Side-chain preferences of a minibinder against an Elizabethkingia nucleotide kinase

The target was a nucleotide kinase from Elizabethkingia, represented by this sequence: MKKHLLIHGDLRSGKSLLIKNLLNNRTVFKIYCKDPFILSTNFLWSYGAEEKQVLHFEDVNKSIDPREFILYTGFIPVDTQGHKIFTINPRLIIEYSNEIEIPNEHSFIRMFHVVNTNTISYREIISLIHKWNEYTWNK

The starting design was a minibinder of 83 residues: SALLAAMKEVVAEMAAEELTDDVLTVTQDGDRVVLRIDDEDGNTTVFIFSEHPDDIEEQLEYYGERPEMAEVMARVRERLRRQ

Modelled complex:
Amino acid sequence: MKKHLLIHGDLRSGKSLLIKNLLNNRTVFKIYCKDPFILSTNFLWSYGAEEKQVLHFEDVNKSIDPREFILYTGFIPVDTQGHKIFTINPRLIIEYSNEIEIPNEHSFIRMFHVVNTNTISYREIISLIHKWNEYTWNK
Amino acid sequence: SALLAAMKEVVAEMAAEELTDDVLTVTQDGDRVVLRIDDEDGNTTVFIFSEHPDDIEEQLEYYGERPEMAEVMARVRERLRRQ
Repeated sequence: MKKHLLIHGDLRSGKSLLIKNLLNNRTVFKIYCKDPFILSTNFLWSYGAEEKQVLHFEDVNKSIDPREFILYTGFIPVDTQGHKIFTINPRLIIEYSNEIEIPNEHSFIRMFHVVNTNTISYREIISLIHKWNEYTWNK
Repeated sequence: SALLAAMKEVVAEMAAEELTDDVLTVTQDGDRVVLRIDDEDGNTTVFIFSEHPDDIEEQLEYYGERPEMAEVMARVRERLRRQ
């Protein structure tokens, strides 16, 4: 699939197992922080986040508005030897610690496929993993 | 800051004692301290710390619940006690 992933659901609803399967054979930049927006986007570039295949926000607090993550879905300006080159951010997996309210705005829906692990079926999980693995992300 | 200094000492100590195969790096980003861990598979994990005195113990407990972080956080806590 061509979208980023937002995964939410209660503790022990299978989020960790699903994400383990999604991360298999991929290089990951993981941010383990309840509120990742205390960091500037330049911070991620300083640590080479753009060099990884997946950007994983783990344990996001339910108070964080999912629409904030739209910031990370675009092209990154990289200044190399006086040239501005734009590179795409890694594919995102946004993992909320709890079940949350999902925005219904087009700007969010067009960028994120949402998975509620409280309600997703086994067949839907297999289909998701298959679709996730079929798409080659440019990073 | 006291947290930054303690974390740098712990990282240096663990590297000198060869206690981990991961590469640990500590930096300051504004009013935050960042612990970066690079593993052999090319994965990077970052942990972000507030330097505010009221937040420190809660953060050490929170991050220390992860098995891979328990020793690091225990050593940081000990260094802060000595200060």

At the site, the binder's third strand paired through backbone hydrogen bonds with the target strand running from V28 to Y32. The binder's first two strands met a helical stretch bearing target I38, F43 and Y47, while its second helix lay against target Y32. All structures and outcomes described here were computed predictions about the interface, and none was measured. Each trial applied one or two swaps to the best design so far, termed the template.

Trial 1 swapped V to Y at position 46, in the third strand, where valine rested against target F29 and I31 and shared backbone hydrogen bonds with K30 and Y32. Computationally, this binder bound far less favorably than the template. It could not be placed reliably on the target, perhaps because the bulky ring prevented the strands from pairing.

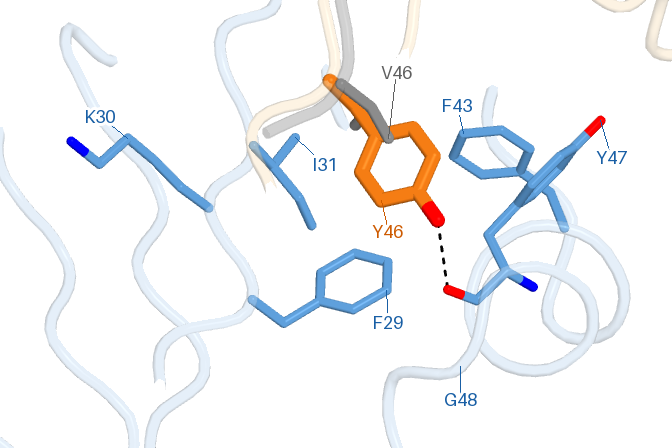
V to Y at position 46, with the old side chain in gray, the new one in orange and target residues including F29, I31 and F43 in blue. In every panel, a dashed line is a polar contact in that particular model; a bond that most other predictions lack is treated as absent in the text.

Trial 2 combined V to Q at position 46 with T to Y at position 45, where threonine lay against target K30. Under these swaps, predicted affinity fell sharply. Again no dependable bound arrangement emerged. A polar amide probably suited the hydrophobic surroundings of position 46 poorly, although the tyrosine may have contributed.

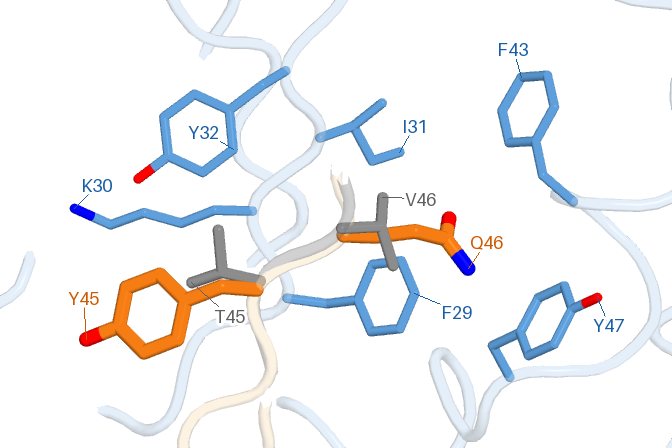
V to Q at position 46 and T to Y at position 45, with target F29, K30, I31 and Y32.

Trial 3 swapped N to V at position 43, in the third strand, and Y to I at position 63, in the second helix. The asparagine had hydrogen-bonded to the backbone of target V28, and the tyrosine had touched target Y32. The predicted effect was to weaken binding. Valine gave up the hydrogen bond and leaned on target K30, while isoleucine still reached Y32. Either the lost bond or the lost ring could have been responsible.

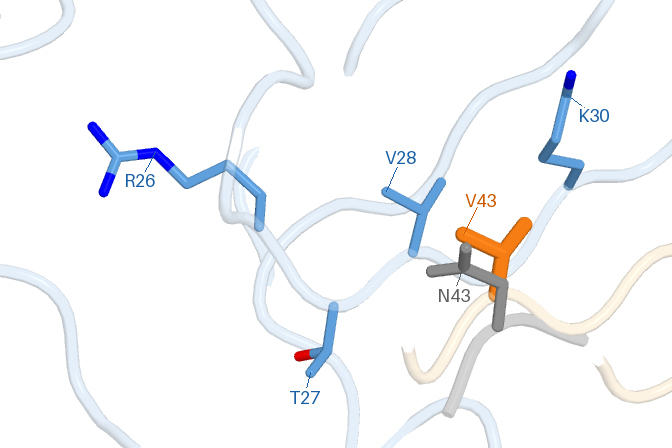
N to V at position 43, with target T27, V28 and K30.

Trial 4 swapped D to R at both positions 29 and 41. Binder D29, in the first strand, had contacted target F43, whereas binder D41, in a loop, only grazed target T27. In the computation, this binder compared favorably with the template and replaced it. Binder R29 hydrogen-bonded to target S46, binder I48 gained contact with target F43, and position 41 stayed peripheral. The new bond offered a plausible explanation, but neither swap was tested alone.

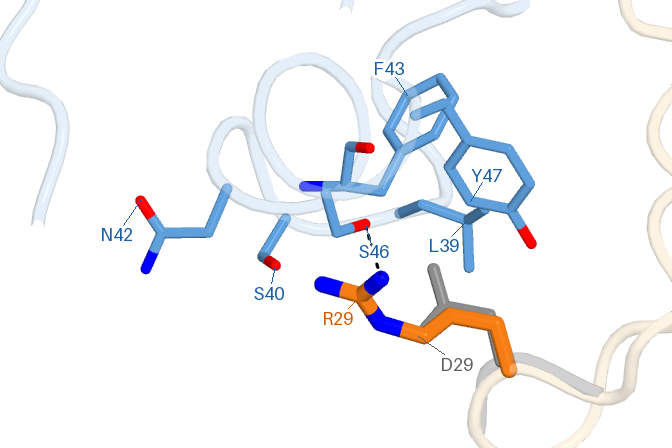
D to R at position 29, with target F43, S46 and Y47.

Trial 5 swapped N to Y at position 43 and T to W at position 45, replacing the residues that met the target's V28 backbone and K30, respectively. Modelled affinity dropped steeply. Both rings lay against target K30, and the tyrosine touched V28 without the former hydrogen bond. Aromatic bulk appeared a poor substitute for small polar side chains here.

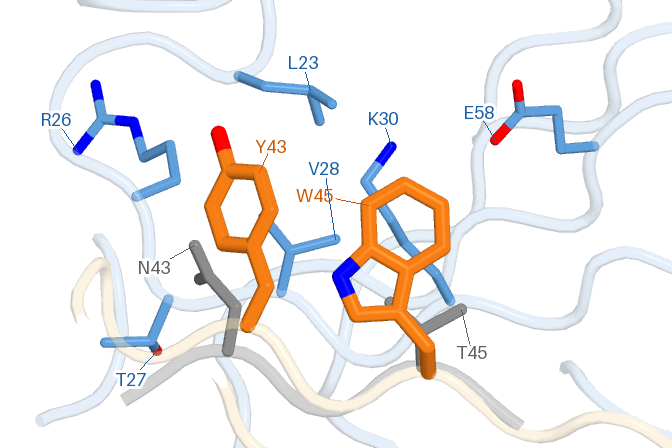
N to Y at position 43 and T to W at position 45, with target V28 and K30.

Trial 6 swapped Y to F at position 62, in the second helix, where tyrosine contacted target K34 and hydrogen-bonded to D59. The swap weakened predicted binding. Phenylalanine touched target Y32 and K34 but had no hydroxyl to offer D59, which suggested that this hydrogen bond mattered.

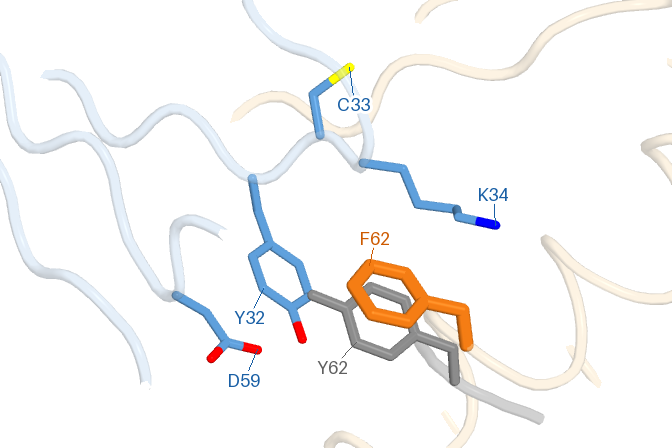
Y to F at position 62, with target Y32, K34 and D59.

Trial 7 swapped Y to F at position 63, whose ring sat against target Y32. The resulting binder was computed to bind less favorably than the template. Phenylalanine kept that contact, so the contacts did not explain the hydroxyl's apparent value.

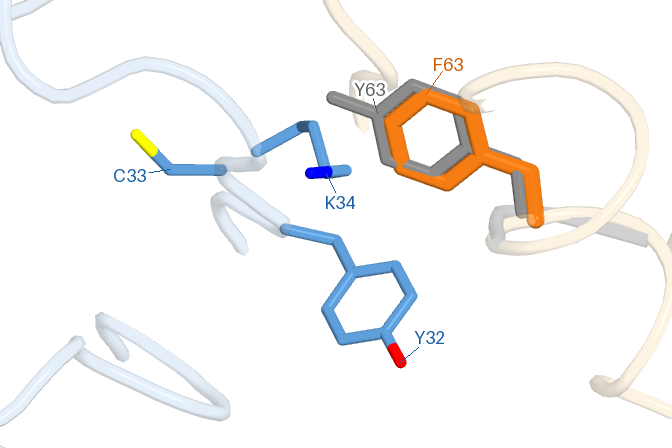
Y to F at position 63, with target Y32, C33 and K34.

Trial 8 swapped R to K at position 32 and V to P at position 34, both in the second strand. The arginine had brushed target I38 and L39, and the valine had rested on target Y47. Under this pair, expected affinity went down greatly. Lysine now contacted target I38, and proline F43. Proline lacks a backbone amide hydrogen and may have disturbed the binder's sheet, though its effect was not isolated.

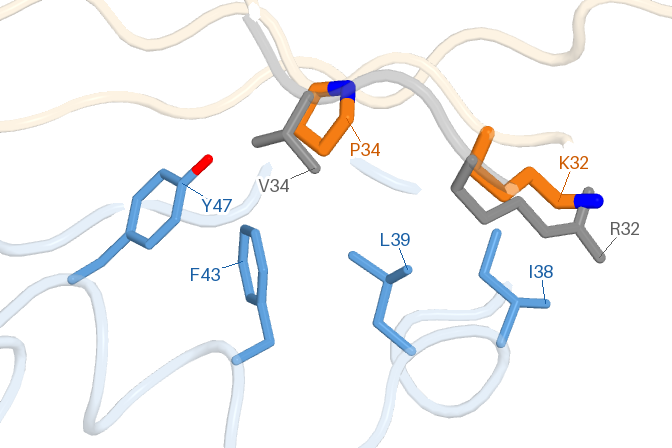
R to K at position 32 and V to P at position 34, with target I38, L39, F43 and Y47.

Trial 9 swapped R to A at position 32 and R to E at position 41. Both arginines had made only glancing contact, the first with target I38 and L39 and the second with T27. Together the swaps weakened modelled binding. Alanine found no lasting partner, and glutamate still skimmed target T27. These marginal contacts explained little, although the shift toward negative charge may have played a part.

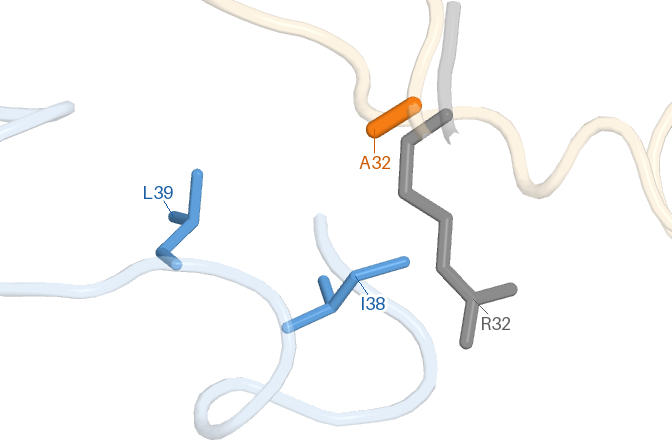
R to A at position 32, with target I38 and L39.

Trial 10 swapped R to Q at position 36, in the second strand, where arginine lay along target Y47 and hydrogen-bonded to its backbone. Computationally, this binder bound comparably to the template, which was retained. Glutamine scarcely reached target Y47, implying that the arginine's contacts brought little net benefit.

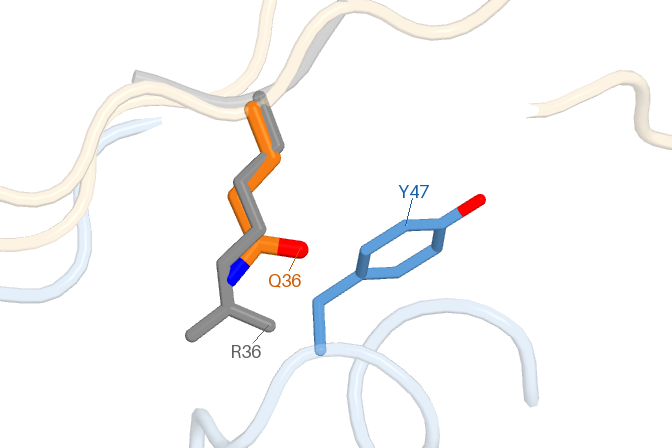
R to Q at position 36, with target Y47.

Trial 11 swapped V to A at position 46, where the template's valine touched target F29, I31 and F43. Predicted affinity went down. Alanine preserved the backbone pairing but, of those side chains, reached only F29, probably leaving hydrophobic space unfilled.

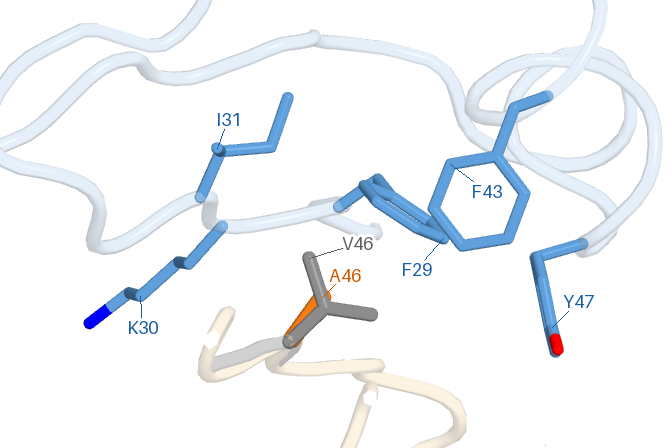
V to A at position 46, with target F29, I31 and F43.

Trial 12 swapped V to L at position 46, again replacing the valine beside target F29, I31 and F43. The swap strengthened predicted binding and was carried into the template. Leucine contacted target F29, F43 and Y47, although it lost I31 and the backbone bond to Y32, and binder R36 no longer lay against target Y47. A longer aliphatic chain seemed to fill the aromatic cluster better, without tyrosine's rigid bulk.

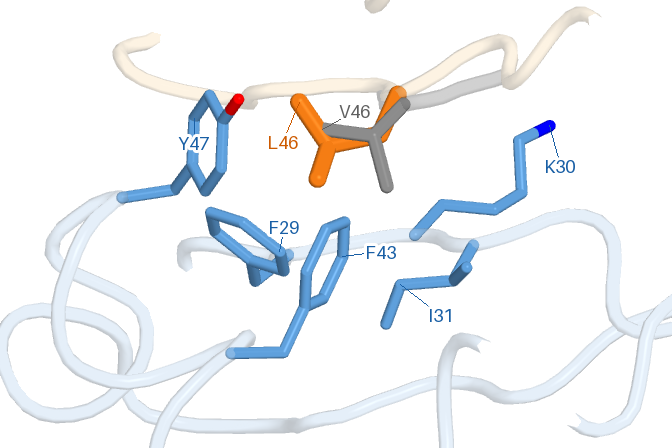
V to L at position 46, with target F29, I31, F43 and Y47.

Trial 13 swapped R to H at position 32 and I to P at position 48, in the third strand. In this template, the arginine formed a salt bridge with target D35 and touched F37, while the isoleucine contacted target I38 and F43. The variant was computed to bind more favorably and became the template. Histidine hydrogen-bonded to target D35 and nestled against D35 and F37, and proline met target I31. Binder L46 regained its backbone bond to target Y32, and binder Y62 added packing against target D59. The more compact pair may have let the strands settle together, but neither swap could be credited alone.

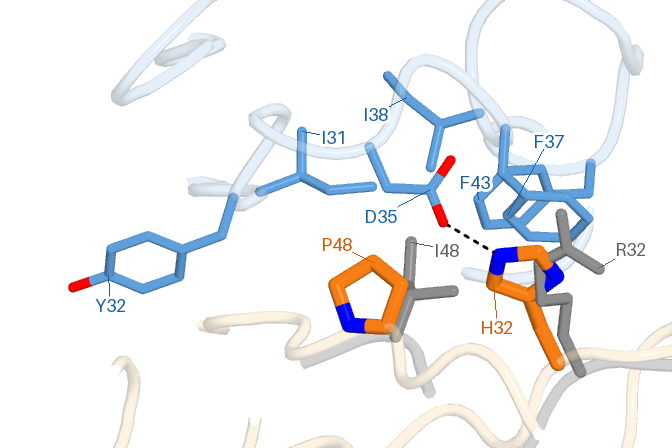
I to P at position 48 and R to H at position 32, with target I31, D35 and F37.

Trial 14 swapped T to I at position 45 and L to R at position 46. The threonine had touched target K30 and Y32, and the leucine had sat among target F29, I31, F43 and Y47. Modelled affinity fell sharply, and no credible complex was predicted. The likeliest cause was a charge introduced into that hydrophobic cluster, though the isoleucine could not be excluded.

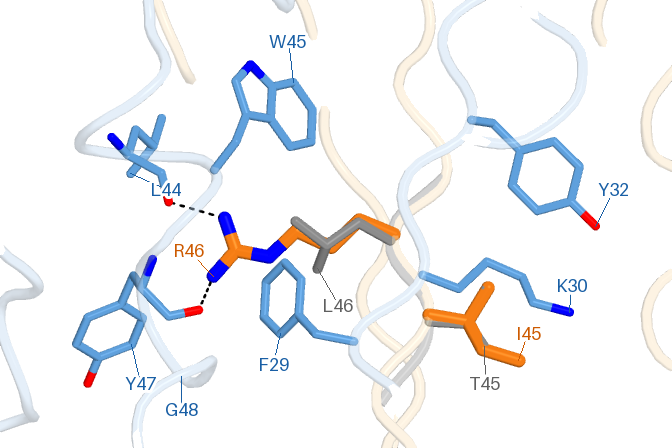
L to R at position 46 and T to I at position 45, with target F29, K30, Y32 and Y47.

Trial 15 swapped N to D at position 43 and P to M at position 48, whose partners had been the target's V28 backbone and I31, respectively. The predicted effect was to weaken binding greatly. Aspartate kept the hydrogen bond, while methionine contacted target C33 and F37 and formed a backbone bond with Y32. Elsewhere, binder T45 and Y62 lost their packing against target Y32 and D59, respectively. Binder R66 traded its hydrogen bond to target Y32 for a salt bridge with target E58, close to the like charge of K30. This rearrangement may have cost more than the new contacts supplied.

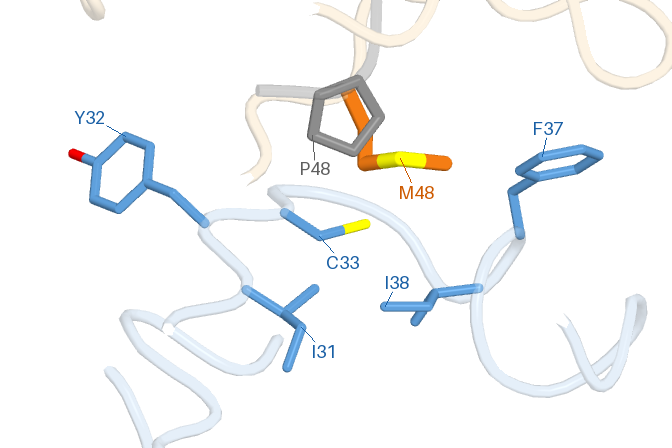
P to M at position 48, with target I31, Y32, C33 and F37.

Trial 16 swapped F to E at position 47, in the third strand, and Y to Q at position 63. Both rings had rested against target Y32. Computationally, this binder bound far less favorably than the template. Glutamate still touched target Y32, but glutamine had no stable contact. Binder H32 left target D35 and F37 for I38, and binder P48 picked up target C33 and L39. Removing the aromatic cover from target Y32 probably unsettled the wider interface.

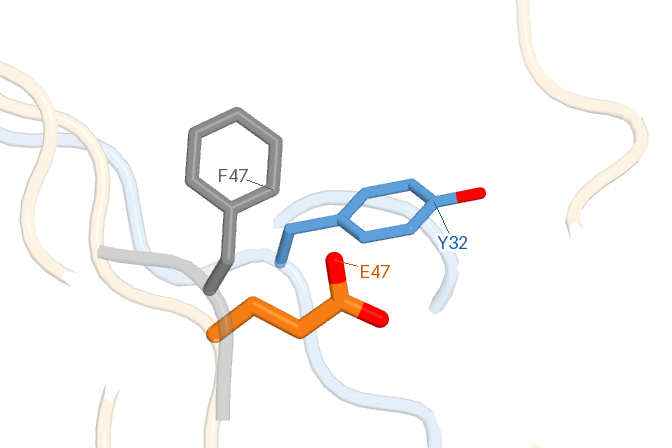
F to E at position 47, with target Y32.

The best design was therefore the template from trial 13, which was predicted to bind far better than the starting design. It carried D to R at positions 29 and 41, R to H at position 32, V to L at position 46 and I to P at position 48.

Its sequence was: SALLAAMKEVVAEMAAEELTDDVLTVTQRGDHVVLRIDDERGNTTLFPFSEHPDDIEEQLEYYGERPEMAEVMARVRERLRRQ

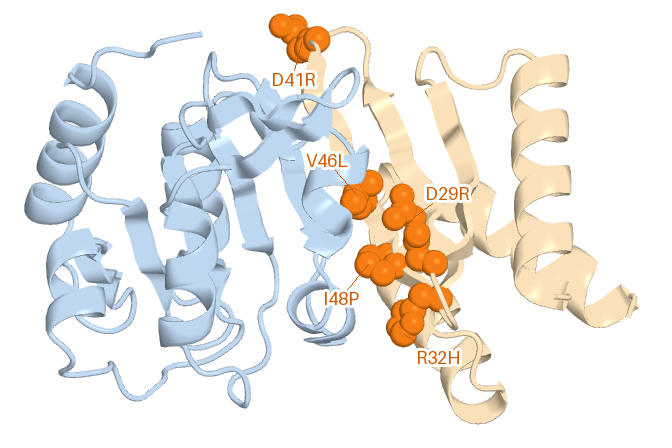
The whole final complex, with the target in pale blue, the binder in pale orange and the side chains that differ from the start as orange spheres.

Overall, the predictions favored a binder that paired its backbone, through positions 44 and 46, with the target strand from V28 to Y32. At position 46 they favored a medium-sized aliphatic side chain, with leucine the best of those tried. Around this core they preferred small, neutral polar residues at binder positions 43 and 45, phenylalanine at 47 and tyrosine at 63 against target Y32, and tyrosine at 62 to hydrogen-bond with target D59. Binder R29 with R41, and H32 with P48, were favored as pairs, while position 36 tolerated glutamine.

The predictions argued against alanine or tyrosine at binder position 46 and against removing the hydroxyl at 62 or 63. On the less direct evidence of paired swaps, they also disfavored polar or charged residues at 46 and 47, large rings at 43 and 45, proline at 34, and aspartate at 43 combined with methionine at 48.